A tryptophan on a strand of the target, a DUF4286 family protein from Actinomycetes, lay at the heart of this site, with methionine-bearing helices nearby. The binder was a nanobody, numbered here sequentially along its chain. All structures and binding effects described are model predictions, not experimental findings.

Target sequence: MTTVRKNAILVVSIEVDPVDAEELHRWYDEEHGPERLAMPGFVSLRRFRAHDNPNRFLALYELEYPEAATSPEYMSQVQSQWARDVMAKWKQWDRNVWIELTSNDR

Starting nanobody: QVQLQESGGGLVQAGGSLRLSCTVSGRINRNAPMGWFRQAAGKGREFVAAMALISGVTYHTDSVKGRFTISKDSAKNTMYLQMNSLKPEDTAVYYCAHARGPFIETEPEDYENWGQGTQVTVSS

Predicted starting complex, target first:
Amino acid sequence: MTTVRKNAILVVSIEVDPVDAEELHRWYDEEHGPERLAMPGFVSLRRFRAHDNPNRFLALYELEYPEAATSPEYMSQVQSQWARDVMAKWKQWDRNVWIELTSNDR
Amino acid sequence: QVQLQESGGGLVQAGGSLRLSCTVSGRINRNAPMGWFRQAAGKGREFVAAMALISGVTYHTDSVKGRFTISKDSAKNTMYLQMNSLKPEDTAVYYCAHARGPFIETEPEDYENWGQGTQVTVSS
Repeated sequence: MTTVRKNAILVVSIEVDPVDAEELHRWYDEEHGPERLAMPGFVSLRRFRAHDNPNRFLALYELEYPEAATSPEYMSQVQSQWARDVMAKWKQWDRNVWIELTSNDR
Repeated sequence: QVQLQESGGGLVQAGGSLRLSCTVSGRINRNAPMGWFRQAAGKGREFVAAMALISGVTYHTDSVKGRFTISKDSAKNTMYLQMNSLKPEDTAVYYCAHARGPFIETEPEDYENWGQGTQVTVSS
């Protein structure tokens, strides 16, 4: 293998109105999370709620390489109607791929 | 407040070229794609091309593939549509738009901010 892979993470932060939070969680649990974890280079998913904003959530994916989440295949993927409905309710969101600089275990 | 403004339209003979510009004022979520749509008289808005602004991934509808090229100049907050080998069927009002979500979509409903449009007329 002539290419060196670099560990990366995909971080997605999403704010929704309180009434839409349960659907966001169901969509992640039932459709979106499983779909992403089935894609090449996606290793794990952890989801978080902001400590001081109960309507802001974060999805953190561990990636084997950053291209898993920036490829044409990923970016042009056809979204289900449920995904389109859920994402239409996002009030604020951000999505970034980060490349690991260091790894320090306890 | 986000505003998008198209420019560069006009009258051109078949086989000619035009370059459209879409200038963004205000802050947009750069993690969402931007796209070009067109609307011929009496028809709905039709997808032309889109670009994921961070990754640079582009997608063009089949009828313009190889003739139209979407690009951007981040320093000028401007997206472009280079249109070559124009045909009379390319005649339409061209709109730029900013997507609501993170993925390239081809339906107008998935875009939330729209420009006012610029007319492109291709004479035979």

The nanobody initially met that tryptophan, Trp93, with Asn29, Asn31 and Ala32 of CDR1 and Arg100 and Pro102 of CDR3. More of CDR3 lay along the target's helices, alongside Val57 of CDR2. Each mutant was built from the current lead, at first this sequence, and compared with it.

The first mutant, R100E+G101E+I104R, scored far below the lead. In CDR3, Arg100 had rested against the target's Ala88 and hydrogen-bonded to Trp93 through its backbone, Gly101 had grazed Trp93, and Ile104 had made a backbone hydrogen bond with Met75. The mutant could not be placed reliably, perhaps because these charges suited the largely nonpolar surface poorly.

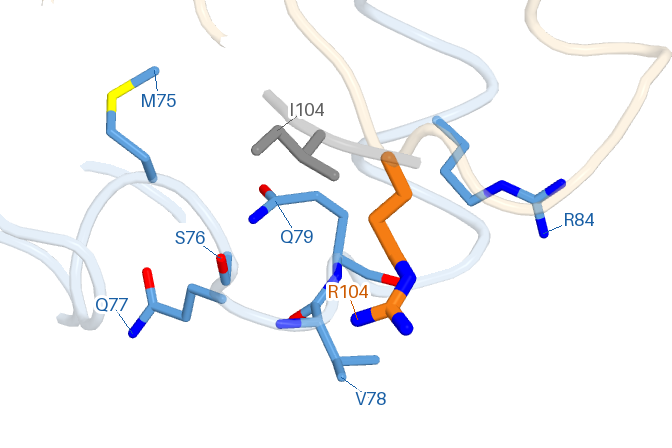
I104R laid onto the earlier design's pose near target Met75 and Ser76, with the old side chain gray, the new one orange and target residues blue. Here and below, any dashes link polar atoms that lie close in one sampled model; the text follows the consensus of the predictions, so the two can differ.

N29Y+V57Y brought a predicted loss. The binder's Asn29 had hydrogen-bonded to the backbone of target Trp93, and Val57 had lain against Pro72 and Met75. Tyrosines may have been too bulky, though no dependable pose emerged to show it.

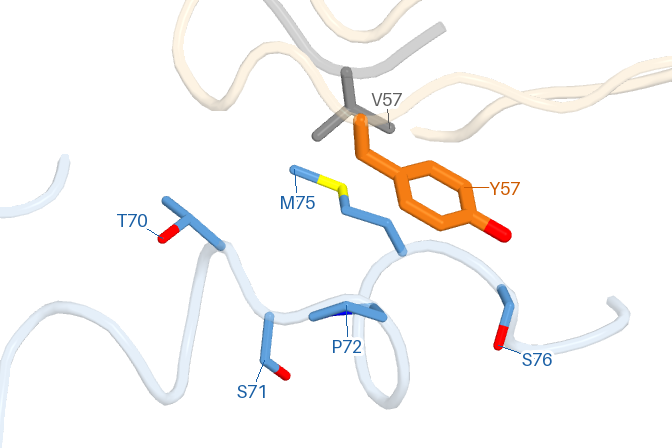
V57Y near target Pro72 and Met75.

With V57G+F103V, predicted affinity decreased sharply. The binder's Phe103 had nestled among the target's Tyr74, Met75, Gln79 and Met87. The new pose was uncertain, but both replacements removed nonpolar surface, plausibly leaving the helices poorly covered.

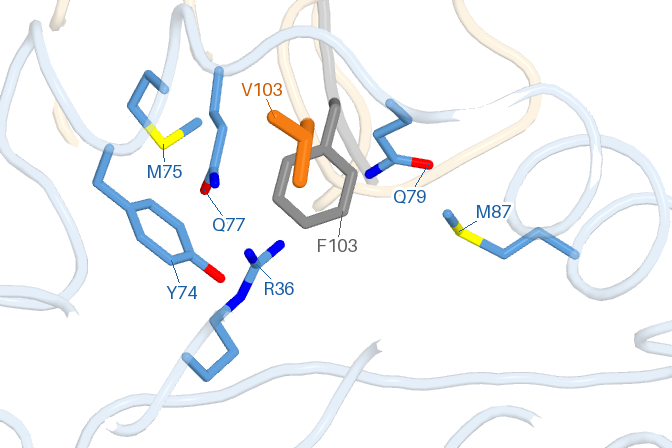
F103V among target Tyr74, Met75, Gln79 and Met87.

R30P+E105Q+P108E scored about level with the lead and was not kept. Binder positions 30 and 108 stayed clear of the target. Whereas Glu105 had only brushed it, Gln105 hydrogen-bonded to the backbone of target Gln77 and leaned on Gln79. Meanwhile, the binder's Arg100 lost touch with Ala88, possibly offsetting those additions.

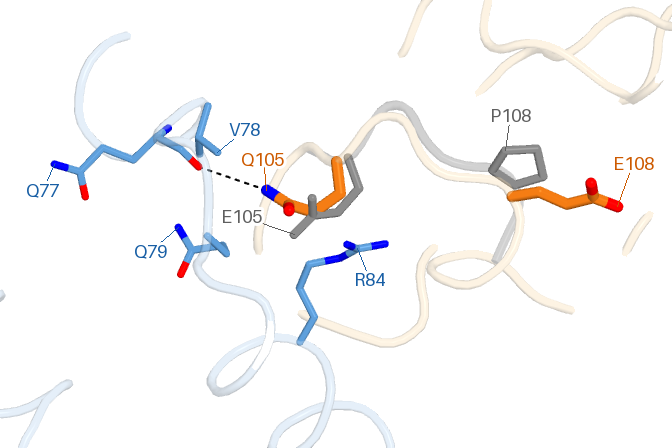
E105Q+P108E with target Gln77 and Gln79.

A32S+I104T+D110Y was expected to be a much weaker binder. It put polar groups on the binder where Ala32 had touched target Trp93 and where Ile104 had adjoined Met75, and removed the charge that paired Asp110 with the target's Arg84. Without a credible pose, their effects could not be separated.

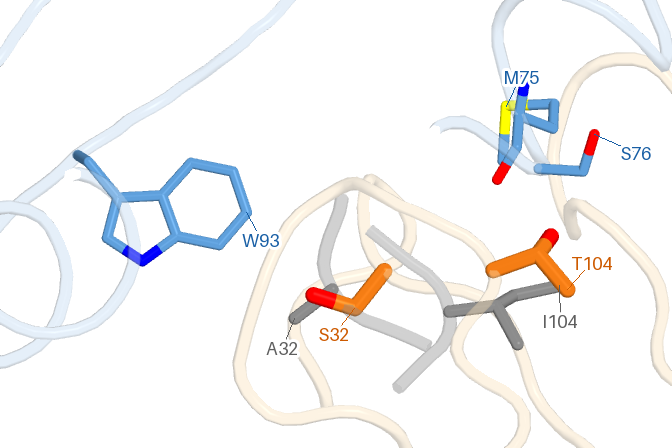
A32S+I104T near target Trp93 and Met75.

A large predicted loss followed N31I+S55G. The binder's Ser55 had made only glancing contact, but Asn31 had fitted against target Trp93 and Arg95, hydrogen-bonding to Asp94 and the Arg95 backbone. The model found no convincing placement, conceivably because isoleucine's side chain cannot form such bonds.

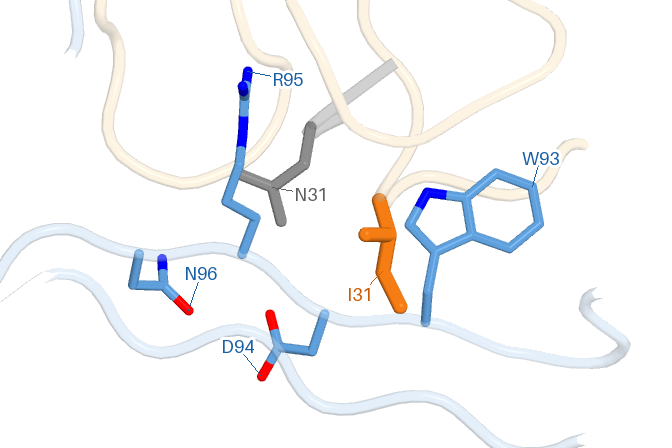
N31I beside target Trp93, Asp94 and Arg95.

S55N+E105Q scored above the lead and took its place. In CDR2, the longer Asn55 hydrogen-bonded to the backbone of target Thr70, which serine had only skimmed. The binder's Gln105 again engaged Gln77 and Gln79, while Val57 lost contact with Met75. Since E105Q had also appeared in a neutral mutant, Asn55 was a plausible contributor, although neither replacement was tested alone.

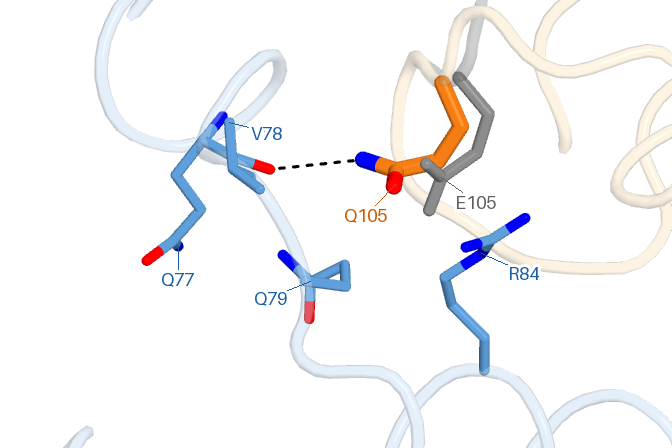
E105Q beside target Gln77 and Gln79.

Predicted affinity decreased steeply for Q105P+D110T. Proline removed the binder's amide that had bonded to target Gln77 and may have constrained CDR3, while threonine could not keep the salt bridge to Arg84. No trustworthy pose was obtained.

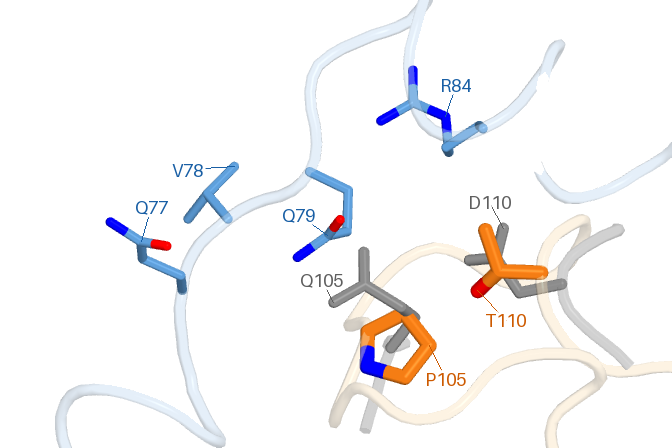
Q105P+D110T near target Gln77, Gln79 and Arg84.

A32N+D110S also fell far below the lead in score, with its placement unresolved. Asparagine added polar bulk at the binder's Ala32, beside target Trp93, and serine again left Arg84 without its acidic partner. The recurring loss hinted that this charge mattered, but position 110 had never changed alone.

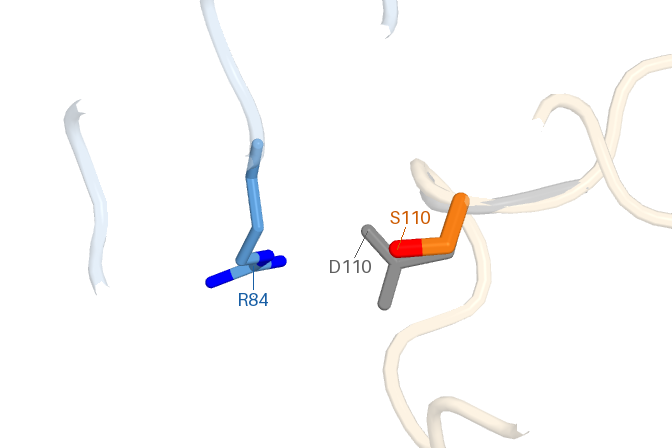
D110S laid onto the earlier design's pose beside target Arg84.

For N29V+G101Y, the predicted loss was large. Valine lacked the amide of the binder's Asn29, and tyrosine put a ring where Gly101 had just reached target Trp93. Lost hydrogen bonding or crowding could explain it, but the pose was too uncertain to tell.

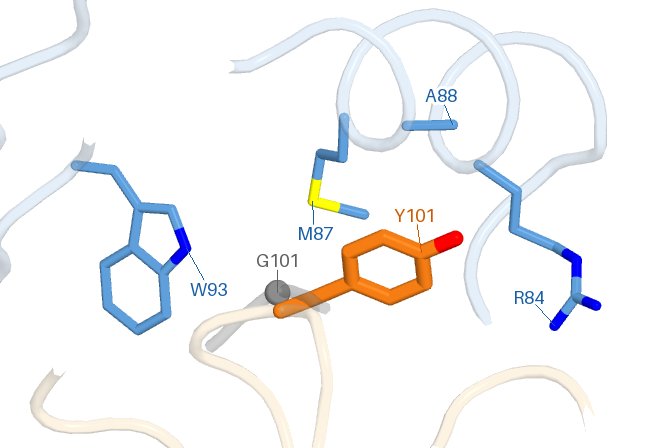
G101Y near target Met87, Ala88 and Trp93.

N29T+V57P+G101S was expected to bind much more weakly. The binder's Pro57 added contact with target Met75, and Ser101 with Met87. However, Thr29 no longer held Trp93, Asn31 lost its contact with Trp93 and its bond to Asp94, and Asn55 lost its bond to Thr70. The added packing apparently could not compensate for a loosened CDR1 and CDR2.

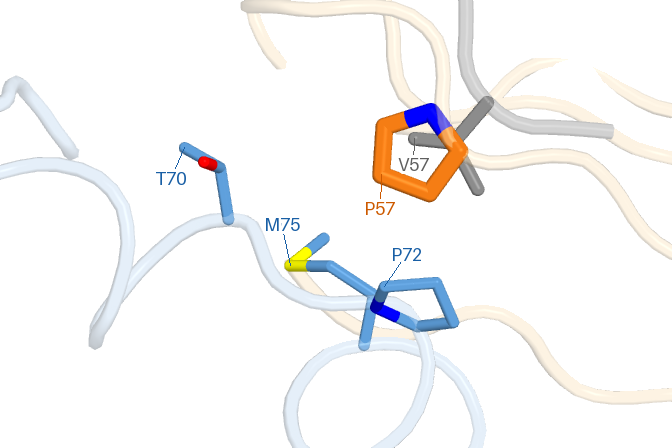
V57P beside target Thr70, Pro72 and Met75.

N55S+A99P+Q105F scored below the lead. Returning binder position 55 to serine gave up the hydrogen bond to target Thr70, and position 99 remained out of contact. Phe105 traded the Gln77 bond for packing against Met87, still touching Gln79, while the binder's Pro102 left Met87. The lost Thr70 bond or a stiffer CDR3 might have been responsible.

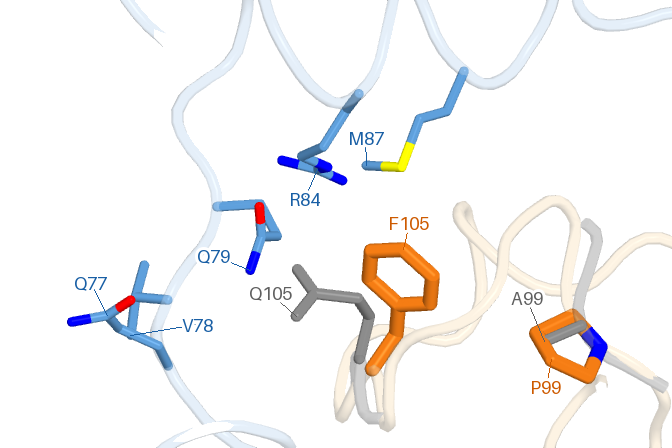
A99P+Q105F with target Gln79 and Met87.

N55R+G101N+P102I produced a severe predicted loss. The binder's Pro102 had sat among target Met87, Trp90, Trp93 and Arg95, and together with Gly101 probably shaped the CDR3 turn. Both were replaced, along with the amide that had bonded to Thr70, and no reliable complex resulted.

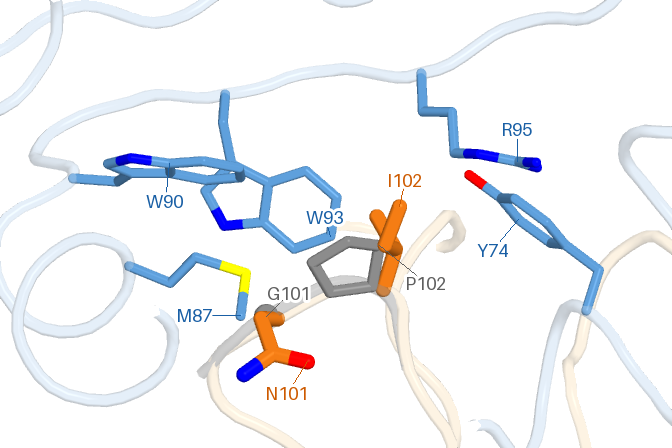
G101N+P102I near target Met87, Trp90 and Trp93.

With V57E+F103M+D110E, predicted affinity decreased greatly, and the pose shifted. The binder's Glu57 left target Pro72 for a salt bridge with Arg95, Met103 moved from the phenylalanine's niche to Trp90 and Arg95, and Glu110 kept the Arg84 bridge while reaching Val78 and Gln79. Asn29 let go of Trp93 and Asn31 of Asp94, suggesting that the new contacts were poor substitutes for the old.

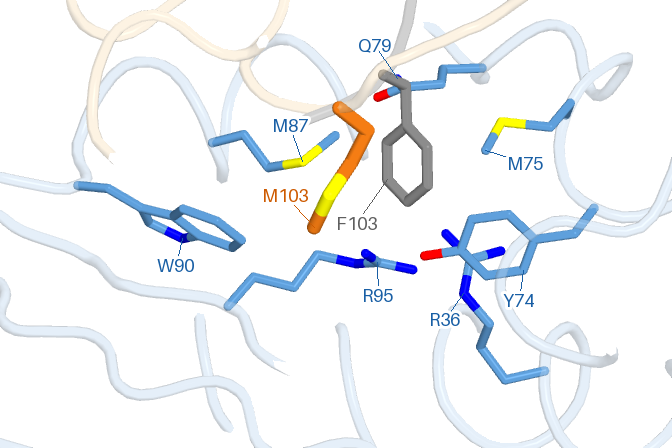
F103M with target Tyr74, Met75, Trp90 and Arg95.

G101V+F103Y+Q105W scored far below the lead. The binder's Tyr103 hydrogen-bonded to target Arg36 and Tyr74 but gave up Met75 and Gln79, and Trp105 lost the Gln77 bond while spreading over Gln79, Arg84 and Met87. Val101 also reached Met87, which the binder's Pro102 no longer touched. The larger side chains may have crowded that methionine.

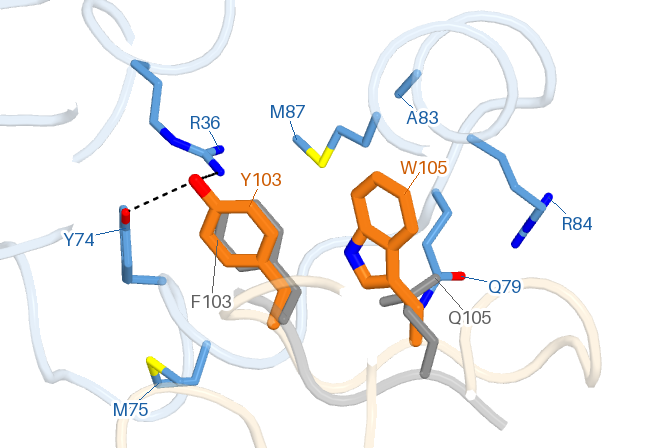
F103Y+Q105W among target Arg36, Tyr74, Arg84 and Met87.

Y59R+Q105F+P108E gave a predicted gain and became the current lead. Where the binder's Tyr59 had made no lasting contact, the long Arg59 hydrogen-bonded to the backbone of target Ser76. Phe105 again exchanged the Gln77 bond for Met87 packing as Pro102 withdrew, Asp110 settled closer against Arg84, and Glu108 stayed off the target. Q105F had earlier accompanied a loss, so its value may have depended on its company, here including Asn55 and Arg59.

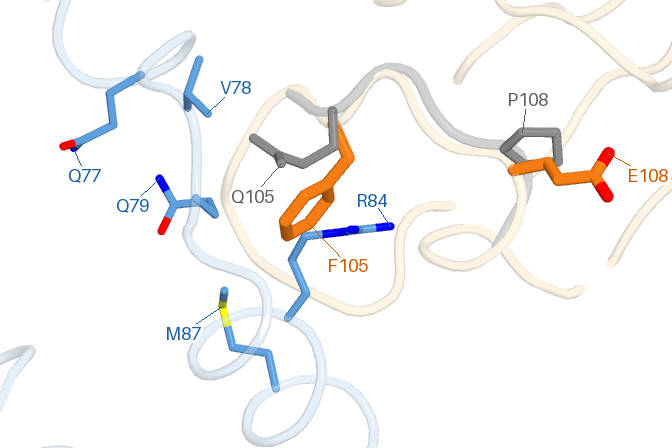
Q105F+P108E with target Gln79, Arg84 and Met87.

A52S+R100K+D110E was expected to be a far weaker binder. Binder position 52 still only grazed target Met75, and Glu110 preserved the Arg84 salt bridge. Lys100, however, lost the arginine's contact with Ala88 and its backbone bond to Trp93. That was the clearest structural change, suggesting that retaining charge was not enough.

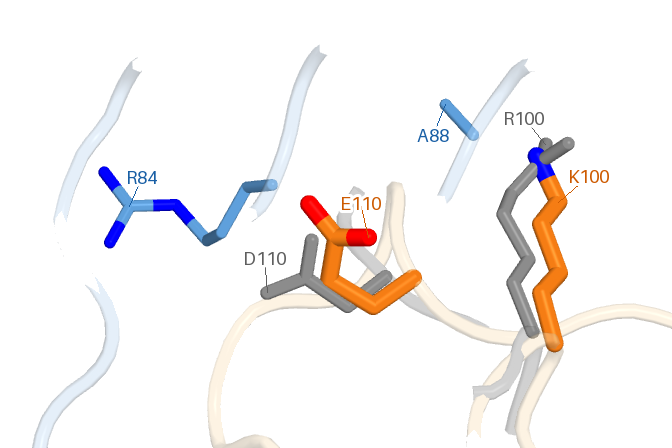
R100K+D110E beside target Ala88 and Arg84.

F103M+I104V led to a large predicted loss. The binder's Val104 kept the backbone bond to target Met75 and now nestled against it. Met103 retained Tyr74 and Met75 and reached Gln77, but lost Gln79 and Met87. A flexible chain probably filled this space less well than a flat ring.

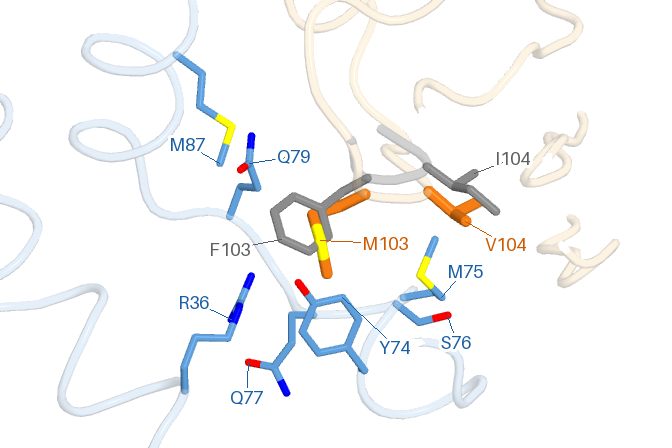
F103M+I104V among target Tyr74, Met75, Gln79 and Met87.

The best design overall therefore carried S55N+Y59R+E105F+P108E. It scored far above the starting nanobody, and its predicted interface was moderately confident.

Final nanobody: QVQLQESGGGLVQAGGSLRLSCTVSGRINRNAPMGWFRQAAGKGREFVAAMALINGVTRHTDSVKGRFTISKDSAKNTMYLQMNSLKPEDTAVYYCAHARGPFIFTEEEDYENWGQGTQVTVSS

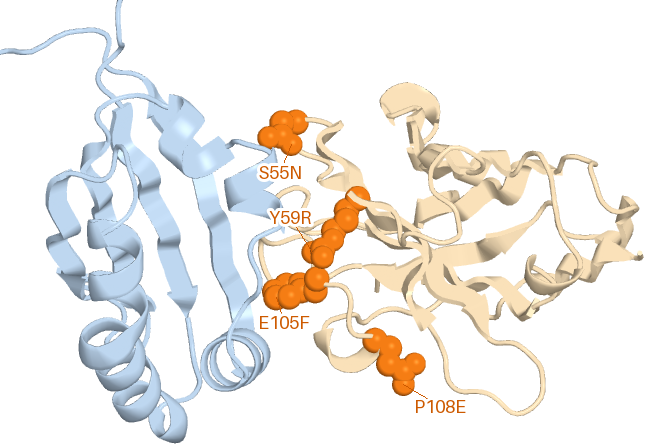
The final complex, with the target pale blue, the binder pale orange and side chains that differ from the start as orange spheres.

The predictions favored a binder that surrounded the target's Trp93 with amides at 29 and 31, a small alanine at 32, arginine at 100 and the compact Gly101 and Pro102 turn. Along the helices and adjoining loop, they favored phenylalanine at binder position 103, the backbone bond from Ile104 to Met75, and aspartate at 110 opposite Arg84. Position 105 accepted either glutamine, bonding to the target's Gln77, or phenylalanine, covering Gln79 and Met87. In CDR2, the preferred arrangement was valine at 57 against Pro72, flanked by Asn55 and Arg59 donating hydrogen bonds to the Thr70 and Ser76 backbones.

The predictions disfavored enlarging Gly101, disturbing the CDR1 amides, removing the charge at 110, or replacing Phe103 or Arg100, even with similar residues. Because replacements always came in groups, these preferences remained inferences about individual positions. Both predicted gains added a hydrogen bond from CDR2 to the target's backbone while leaving the binder's residues around Trp93 unchanged.